# Minibinder design against chloroplastic adenylate kinase 1

The target was chloroplastic adenylate kinase 1 from flowering plants (Mesangiospermae), possibly a single domain of it. Adenylate kinases interconvert ATP and AMP with two molecules of ADP.

Target sequence: MARLVRVARSSSLFGFGNRFYSTSAEASHASSPSPFLHGGGASRVAPKDRNVQWVFLGCPGVGKGTYASRLSTLLGVPHIATGDLVREELASSGPLSQKLSEIVNQGKLVSDEIIVDLLSKRLEAGEARGESGFILDGFPRTMRQAEILGDVTDIDLVVNLKLPEEVLVDKCLGRRTCSQCGKGFNVAHINLKGENGRPGISMDPLLPPHQCMSKLVTRADDTEEVVKARLRIYNETSQPLEEYYRTKGKLMEFDLPGGIPESWPRLLEALRLDDYEEKQSVAA

Starting binder (85 residues): MDEELRRALEELRDLRPGDLPDPAFENLQLALFFLALRDREEFDEEVDYAREVLREARDSPEAREVAERAAEIMRRVREKYFGDM

Folding the sequences together gives this model.
């Protein structure tokens, strides 16, 4: 099922994330699920008792899979990347796999209901195994899909991770893949100065180990103009989806202040999880 | 009717000698599945993986021509169904 390259992309479900390049180390992370809220905080709920039925949104290059995986580990809920669900279903021989293959081989587009059925199958199986929530990545991508999703499960929170366009362009152009091991890296060094009240953003490269350095390949055919156009199309097409969740009071916009070291603590604060991770560390 | 998707599937099959699995063509087939799902991001990821695999197939003129033809097929369907650039 998973080839070396595919394993790198499919680590989100069973230790495989959709951005596997950075998620394998996170399995050792926060396996302890029983933290406490600070006493007297009536508005805080222990992570294991929170309603965690979340969606992550963000442009390509923002790194949403990395943050979703870290939160998945911290909160003790699966990180479900729907692209991985599709790949796994197509590798099976079940009824949905056969139905999906028949539609596509006839040159037809797949209805949103079929993708929601696939997700529902995964959620039901997880519930039967005792899963108490989930973090979705890669679905929904449209307002229509979000409406159909709402018919089968209640989404509590949608986290929209944001970076300035110029940072996203640099991140997209800096992507590298090791042709030998399939792992992804990023050679961009981000140093965007602050403006209009926004603090500056600095992100270090994610460089490969020495055995991969001579084997890095770029994402082919990407120029700055192509990447900018793709990002702007993403922003235009995602706005109805973002507004749908905003009007329901479920959208949290989060501007990433930098790379993971800078952003992770701030994200935990925004989610009211900062005390949980601190107490987890002390109690060990 | 989505004749461009069906045509792309046929053209892709015509590029592969026989029906034996090949990692690059499996990724391109998955890309067309993600296109049918209207999932641009996963489509692009699969195409990128396939392109890198085909590039690593050494400097065979045949492999290079197949890779270029496959890239043309994917570029055409990307423009048709995702309406970009």
């Amino acid at each position: 099922m998973a080839r070396l390259v595919r394993v790198a992309r499919s680590s989100s479900l069973f230790g495989f994330g959709n951005r596997f390049y950075s998620t394998s180390a996170e399995a050792s992370h926060a396996s302890s699920p029983s933290p406490f809220l600070h006493g007297g905080g009536a508005s805080r709920v222990a992570p294991k008792d929170r309603n965690v039925q979340w969606v992550f949104l963000g442009c390509p290059g923002v790194g949403k899979g990395t943050y979703a995986s870290r939160l998945s580990t911290l909160l003790g809920v699966p990180h479900i990347a729907t692209g991985d669900l599709v790949r796994e279903e197509l590798a099976s021989s079940g009824p949905l796999s056969q139905k999906l293959s028949e539609i596509v081989n006839q040159g037809k587009l797949v209805s949103d209901e079929i993708i929601v059925d696939l997700l529902s199958k995964r959620l039901e199986a997880g519930e039967a195994r005792g899963e108490s929530g989930f973090i979705l990545d890669g679905f929904p991508r449209t307002m229509r899909q979000a409406e159909i999703l709402g018919d089968v499960t209640d989404i509590d929170l949608v986290v929209n991770l944001k970076l300035p366009e110029e940072v996203l362009v640099d991140k997209c152009l800096g992507r590298r893949t090791c042709s030998q091991c399939g792992k992804g890296f990023n050679v961009a060094h981000i140093n965007l100065k602050g403006e209009n009240g926004r603090p500056g953003i600095s992100m270090d490269p994610l460089l490969p180990p020495h055995q991969c350095m001579s084997k890095l390949v770029t994402r082919a055919d990407d120029t700055e103009e192509v990447v900018k156009a793709r990002l702007r199309i993403y922003n235009e097409t995602s706005q109805p989806l973002e507004e749908y969740y905003r009007t329901k009071g479920k959208l949290m916009e989060f501007d990433l202040p930098g790379g993971i070291p800078e952003s992770w603590p701030r994200l935990l604060e925004a989610l009211r999880l900062d005390d949980y991770e601190e107490k987890q560390s002390v109690a060990a | 009717m989505d004749e461009e998707l069906r045509r792309a599937l046929e053209e892709l099959r015509d590029l592969r000698p026989g029906d034996l699995p090949d990692p690059a063509f499996e990724n391109l087939q998955l890309a067309l599945f993600f296109l049918a799902l209207r999932d641009r991001e996963e489509f692009d990821e699969e195409v990128d993986y396939a392109r890198e695999v085909l590039r690593e197939a050494r400097d065979s003129p045949e492999a290079r021509e197949v890779a270029e033809r496959a890239a043309e097929i994917m570029r055409r369907v990307r423009e048709k169904y995702f309406g970009d650039m």

The target's site included a nonpolar patch (Val86, Leu90, Leu100, Val104, Val110, Ile115), basic residues (Lys64, Arg87, Arg141, Arg219, Arg230) and surrounding loops. None of these binders was made or assayed, so every structure and outcome is a prediction. Below, swapped residues belong to the binder and their contact partners to the target.

## Trial 1

Pro21Lys, Phe33Asp, Arg55Glu and Glu79Arg were applied to the starting design. Phe33 had rested against Leu90, Leu100, Ser101 and Val104, Arg55 had grazed Val217, and the others had lacked steady partners. Predicted binding was much weaker, with no reliable pose. Putting a charge in the nonpolar patch was the likeliest cause, though it was not isolated.

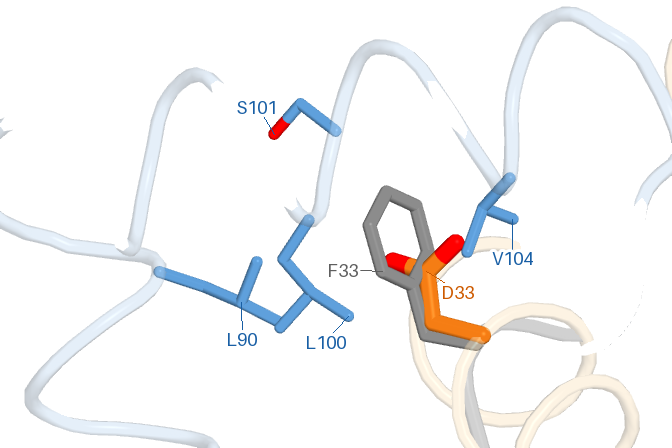
Phe33Asp, overlaid on the earlier pose near Leu90, Leu100, Ser101 and Val104, with the old side chain gray, the new orange and target residues blue. Here and below, any dashes link polar atoms that lie close in one sampled model; a bond that most other predictions lack is treated as absent in the text.

## Trial 2

Asp2Glu changed a residue brushing Gly107 and Lys108, and Glu42Asp one touching Gly83 and pairing with Arg87. The variant outperformed the start in silico and became the running best. Glu2 packed against both neighbors, Asp42 kept its salt bridge, and binder Glu45 gained one to Arg87. Longer reach at position 2 or rearranged acids around Arg87 may have helped.

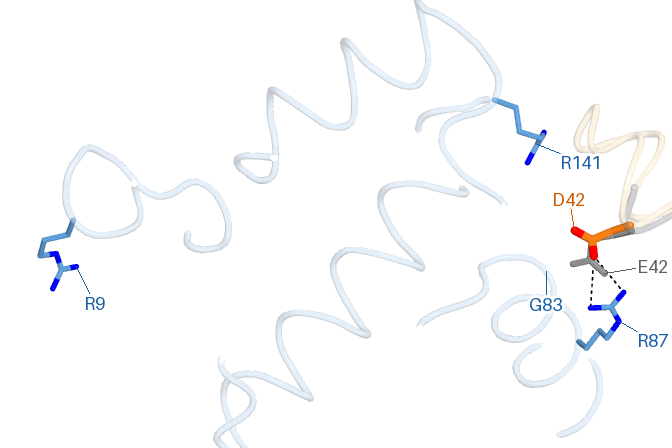
Glu42Asp with target Arg9, Gly83, Arg87 and Arg141.

## Trial 3

Leu9Val shortened a side chain lying on Val104, while Glu41Met replaced Lys64's salt-bridge partner. The pair was predicted to weaken binding sharply. No dependable pose emerged, perhaps because valine reached less far or methionine left a basic region without a countercharge.

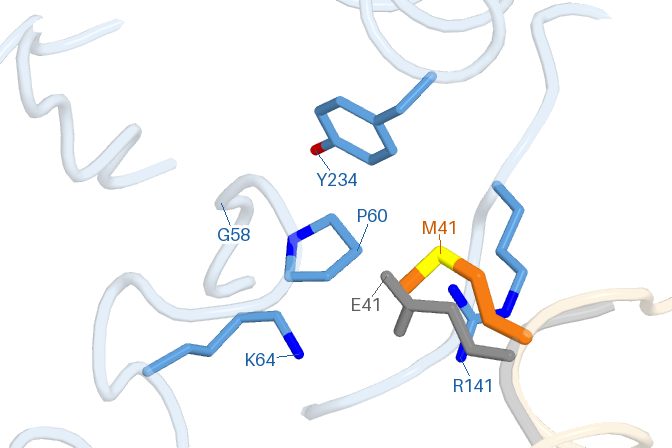
Glu41Met with target Gly58, Pro60, Lys64, Arg141 and Tyr234.

## Trial 4

Ala36Leu and Arg38Met came next. Ala36 had touched Val104 and shared a backbone hydrogen bond with Val110, while Arg38 had hydrogen-bonded to Val110 and Arg141 and paired with Asp112. The design was predicted to bind far worse and could not be placed reliably. Leucine may have crowded the close backbone approach, and methionine could not form the salt bridge.

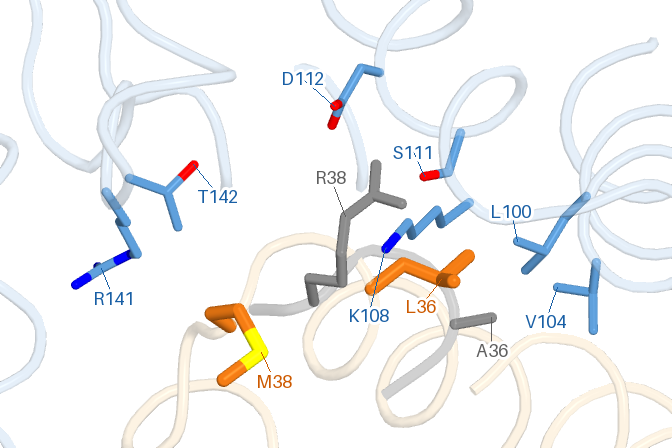
Ala36Leu and Arg38Met near target Val104, Asp112 and Arg141.

## Trial 5

Glu41Asp and Asp44Asn altered the acids paired with Lys64 and Arg230, respectively. Predicted binding was essentially unchanged, and neither swap was kept. Asp41 only skimmed Pro60 and Lys64, and Asn44 had no steady partner. Neither salt bridge seemed essential, although position 41 remained negative.

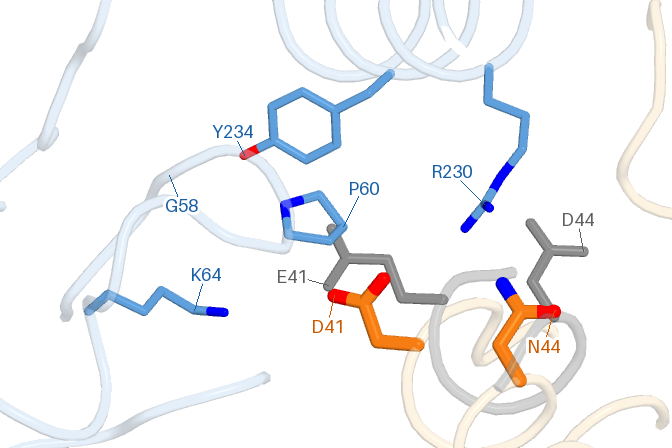
Glu41Asp and Asp44Asn near target Pro60, Lys64 and Arg230.

## Trial 6

This trial combined Leu5Met, Phe34Arg, Asp44Asn and Phe82Tyr. Leu5 had touched Gly107, Phe34 had covered Gly83, Val86 and Arg87, Asp44 had paired with Arg230, and Phe82 had grazed Ile233. The variant underperformed badly in silico, leaving its pose uncertain. With Asn44 previously tolerated, a plausible culprit was Arg34, a positive charge beside Arg87.

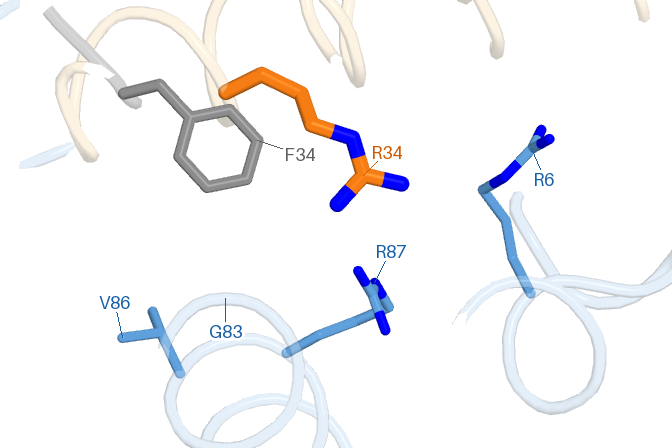
Phe34Arg with target Arg6, Gly83, Val86 and Arg87.

## Trial 7

Glu2Asn and Leu5Phe changed residues lying on Gly107, Phe34Tyr the ring over Gly83, Val86 and Arg87, and Asp44Glu the partner of Arg230. Predicted binding was far weaker, and no credible pose was found. Tyrosine's hydroxyl or the bulkier Phe5 may have fitted poorly, but the four swaps could not be separated.

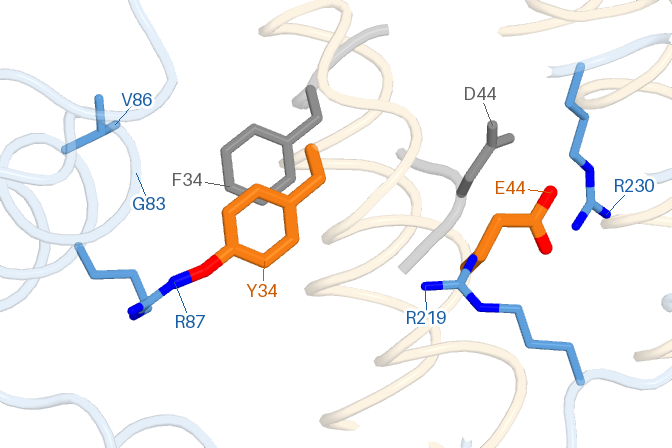
Phe34Tyr and Asp44Glu near target Val86, Arg87 and Arg230.

## Trial 8

The swaps were Ala36Asp, Leu37Gly, Glu41Asn and Glu45Leu. Ala36 had met Val104 and Val110, Leu37 had nestled among Val86, Val110 and Ile115, and the glutamates had paired with Lys64 and Arg87. Together they were predicted to weaken binding severely. No pose was trustworthy, probably reflecting some mix of lost packing, a buried charge and missing acids.

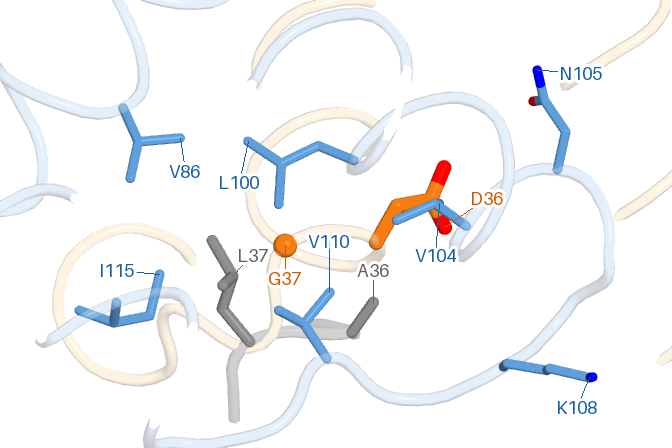
Ala36Asp and Leu37Gly, overlaid on the earlier pose near target Val86, Val104, Val110 and Ile115.

## Trial 9

Arg78Ile removed a positive charge close to Arg230, and Phe82His replaced a ring just touching Ile233. The variant was predicted to bind worse. Its pose shifted: Ile78 grazed Asp221, His82 met Val226, and binder Tyr81 left Leu109. That rearrangement may have outweighed any relief from repulsion.

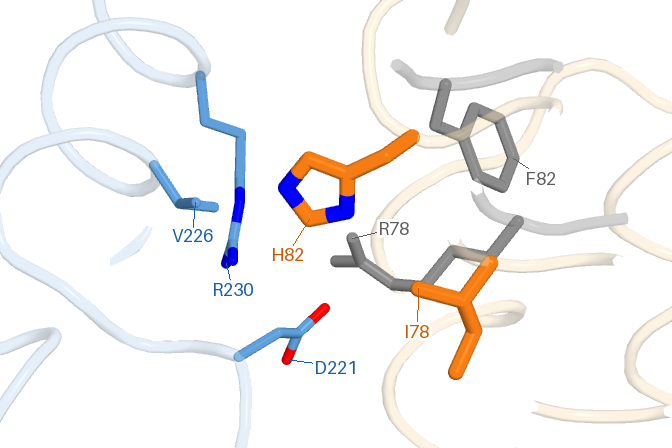
Arg78Ile and Phe82His with target Asp221, Val226 and Arg230, the old binder overlaid on the new pose.

## Trial 10

Glu52Arg, Glu56Arg, Glu65Arg and Met85Pro were tried together. Glu52 had rested on Val217, Met85 had brushed Val226 and Ala229, and the others had lacked steady contacts. Predicted binding was stronger, making this the running best.

Arg52 lay against Thr177, Arg56 hydrogen-bonded to Ser179's backbone, and Arg65 remained unengaged. Pro85 packed on Val226 and formed a backbone hydrogen bond to Arg230, which binder Asp84 also now touched. Arginine's reach and a stiffer tail could both have contributed.

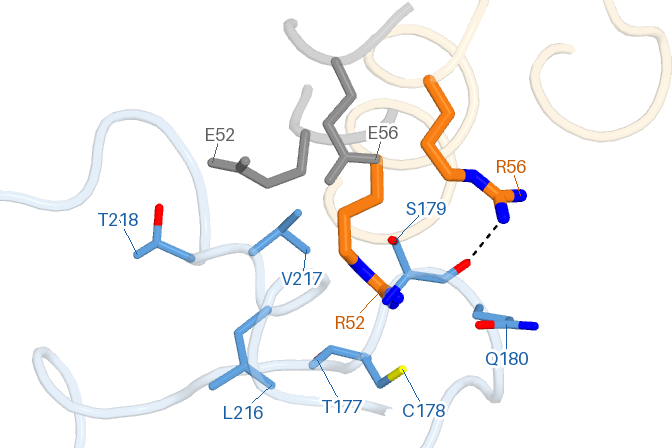
Glu52Arg and Glu56Arg near target Thr177, Ser179 and Val217.

## Trial 11

Leu5Met changed a contact with Gly107, and Phe33Val shrank the side chain spanning Leu90, Leu100, Ser101 and Val104. The variant performed about equally in silico and was not adopted. Val33 retained only Leu90 and Val104, while Met5 added Val104. A smaller nonpolar residue apparently sufficed at position 33, possibly with help from methionine.

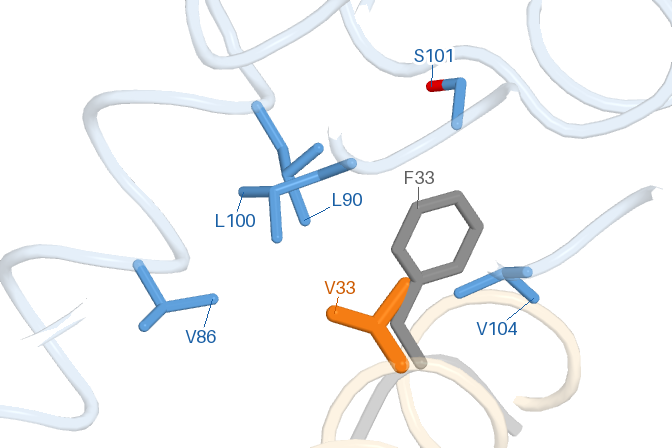
Phe33Val with target Val86, Leu90, Leu100, Ser101 and Val104.

## Trial 12

Glu45Trp replaced an acid now only grazing Arg87 and Arg219, and Tyr81Gln removed a ring from Leu109. These swaps were predicted to weaken binding. Trp45 scarcely reached Arg87, Gln81 had no steady partner, and binder Glu2, Arg6 and Leu9 each lost a contact. Tyr81 may have helped seat the neighboring first helix.

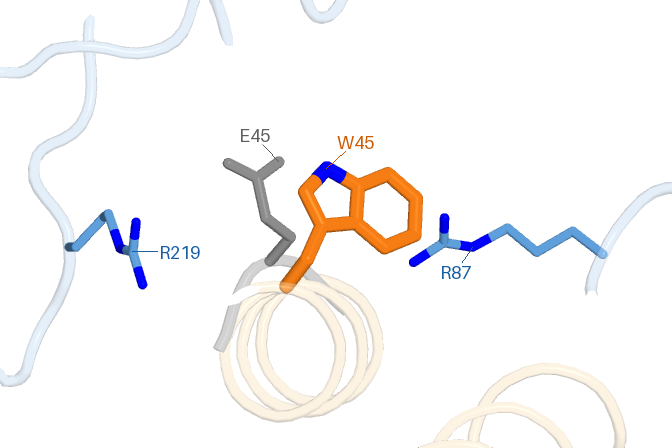
Glu45Trp with target Arg87 and Arg219.

## Trial 13

Glu2Gln neutralized the residue against Gly107 and Lys108, and Gly83Val changed a binder loop position without steady contacts. The result underperformed the running best in silico. Gln2 added a hydrogen bond to Gln106's backbone and Val83 stayed unengaged, but binder Arg6, Phe33 and Asp84 lost contacts with Gln106, Leu100 and Arg230, respectively. Lost charge or reduced tail flexibility might have been responsible.

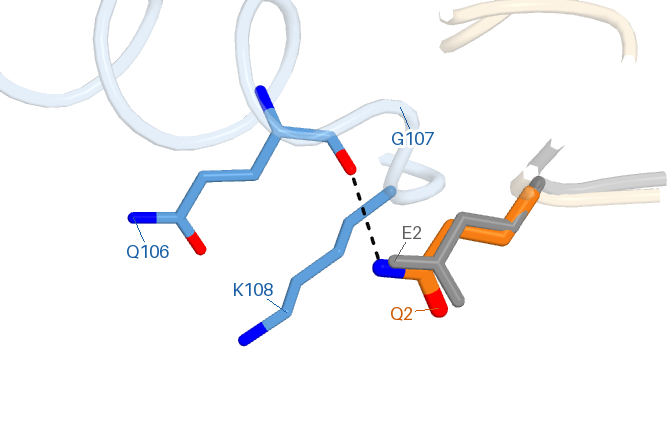
Glu2Gln with target Gln106, Gly107 and Lys108.

## Trial 14

Leu5Tyr and Leu37Phe put rings in place of leucines that had touched Gly107 and the Val86, Val110 and Ile115 pocket, respectively. Predicted binding was much weaker. Tyr5 added Val104 and Phe37 added Leu100, but binder Leu9 and Ala36 lost Val104, and Glu41 lost Pro60. The extra bulk probably displaced well-fitted neighbors.

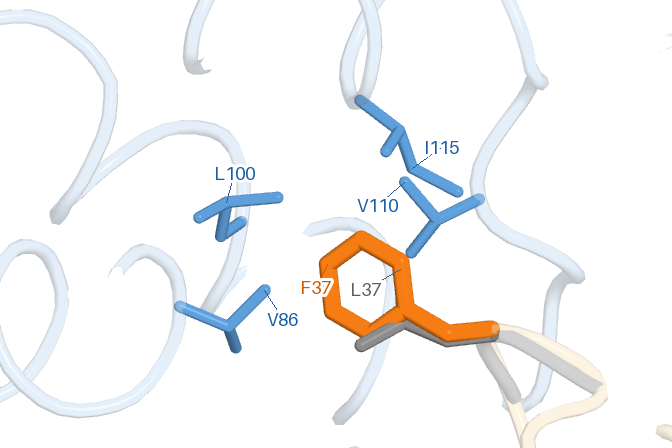
Leu37Phe with target Val86, Leu100, Val110 and Ile115.

## Trial 15

This trial introduced Glu2Phe, Arg52Val, Arg78Leu and Pro85Asn. Glu2 had touched Gly107 and Lys108, Arg52 Thr177, Arg78 Arg230, and Pro85 both Val226 and Arg230. The design was predicted to bind worse. Phe2 met Gly107 and Leu109, and Val52 touched Thr177 and Ser179, but Leu78 and Asn85 were disengaged and binder Tyr81 left Leu109. A looser C-terminal end was a plausible explanation.

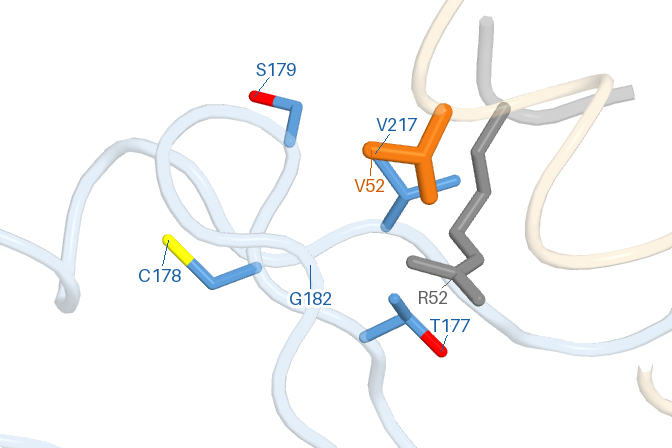
Arg52Val near target Thr177, Ser179 and Val217.

## Trial 16

Glu41Leu replaced the acid contacting Pro60 and Lys64, and Glu46Ile one paired with Arg87. In silico, the variant greatly underperformed the running best and had no convincing pose. Nonpolar side chains probably suited these basic surroundings poorly.

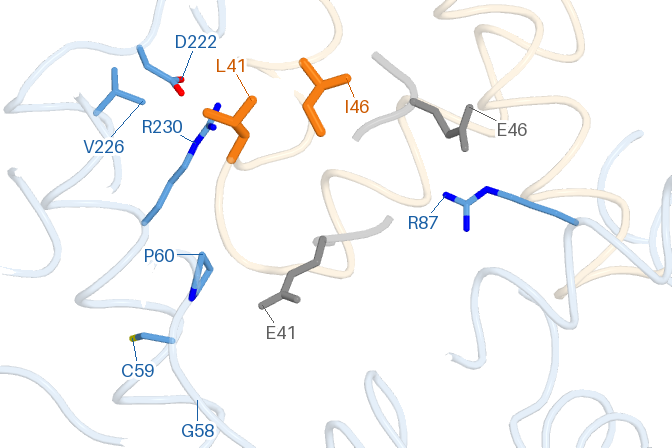
Glu41Leu and Glu46Ile, overlaid on the earlier pose near target Pro60, Arg87 and Arg230.

## Trial 17

Glu2Asp restored the original residue beside Gly107 and Lys108, and Phe33Ile replaced the ring on Leu90, Leu100, Ser101 and Val104. Predicted binding held roughly level, so the running best stayed. Asp2 formed a backbone hydrogen bond with Gly107, and Ile33 kept Leu90 and Val104. Preserving charge and nonpolar character seemed to matter more here than size.

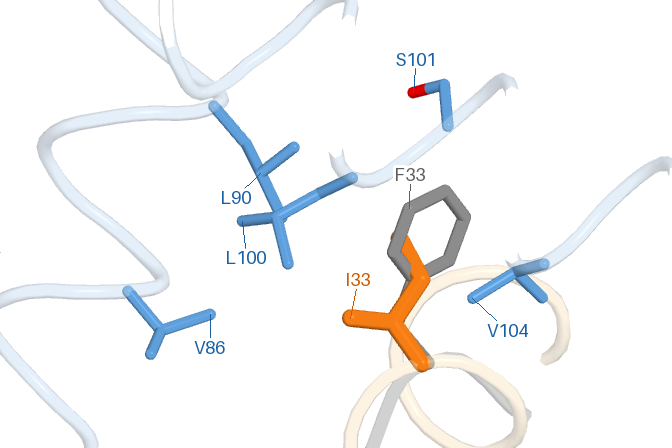
Phe33Ile with target Val86, Leu90, Leu100, Ser101 and Val104.

## What the predictions favored

The best design came from trial 10 and carried Asp2Glu, Glu42Asp, Glu52Arg, Glu56Arg, Glu65Arg and Met85Pro. It was predicted to bind far better than the start, with a confidently modelled interface.

Final sequence: MEEELRRALEELRDLRPGDLPDPAFENLQLALFFLALRDREDFDEEVDYARRVLRRARDSPEARRVAERAAEIMRRVREKYFGDP

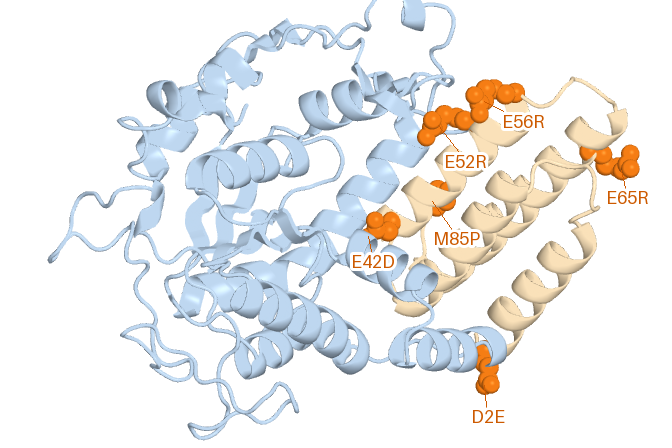
The final complex, with the target pale blue, the binder pale orange and side chains differing from the start as orange spheres.

Since swaps always came in groups, individual preferences remained inferences. The predictions favored a snug nonpolar core on the binder's second helix: Phe, Val or Ile at 33, with Phe34, a small Ala36 and Leu37. Beside it, binder Arg38 paired with target Asp112, and acids at 39, 41, 42 and 46 complemented target Arg141, Lys64 and Arg87.

At the edges, the favored binder had an acid at 2, Leu or Met at 5, Leu9 on target Val104 and Tyr81 on target Leu109. Its Arg52 and Arg56 reached target Thr177 and Ser179, while Arg78 and Pro85 sat against target Arg230.

The predictions argued against charges at binder positions 33, 34 or 36, extra bulk at 36 or 37, rings at 5, and loss of the acid at 41. New contacts were a poor guide when established ones disappeared elsewhere.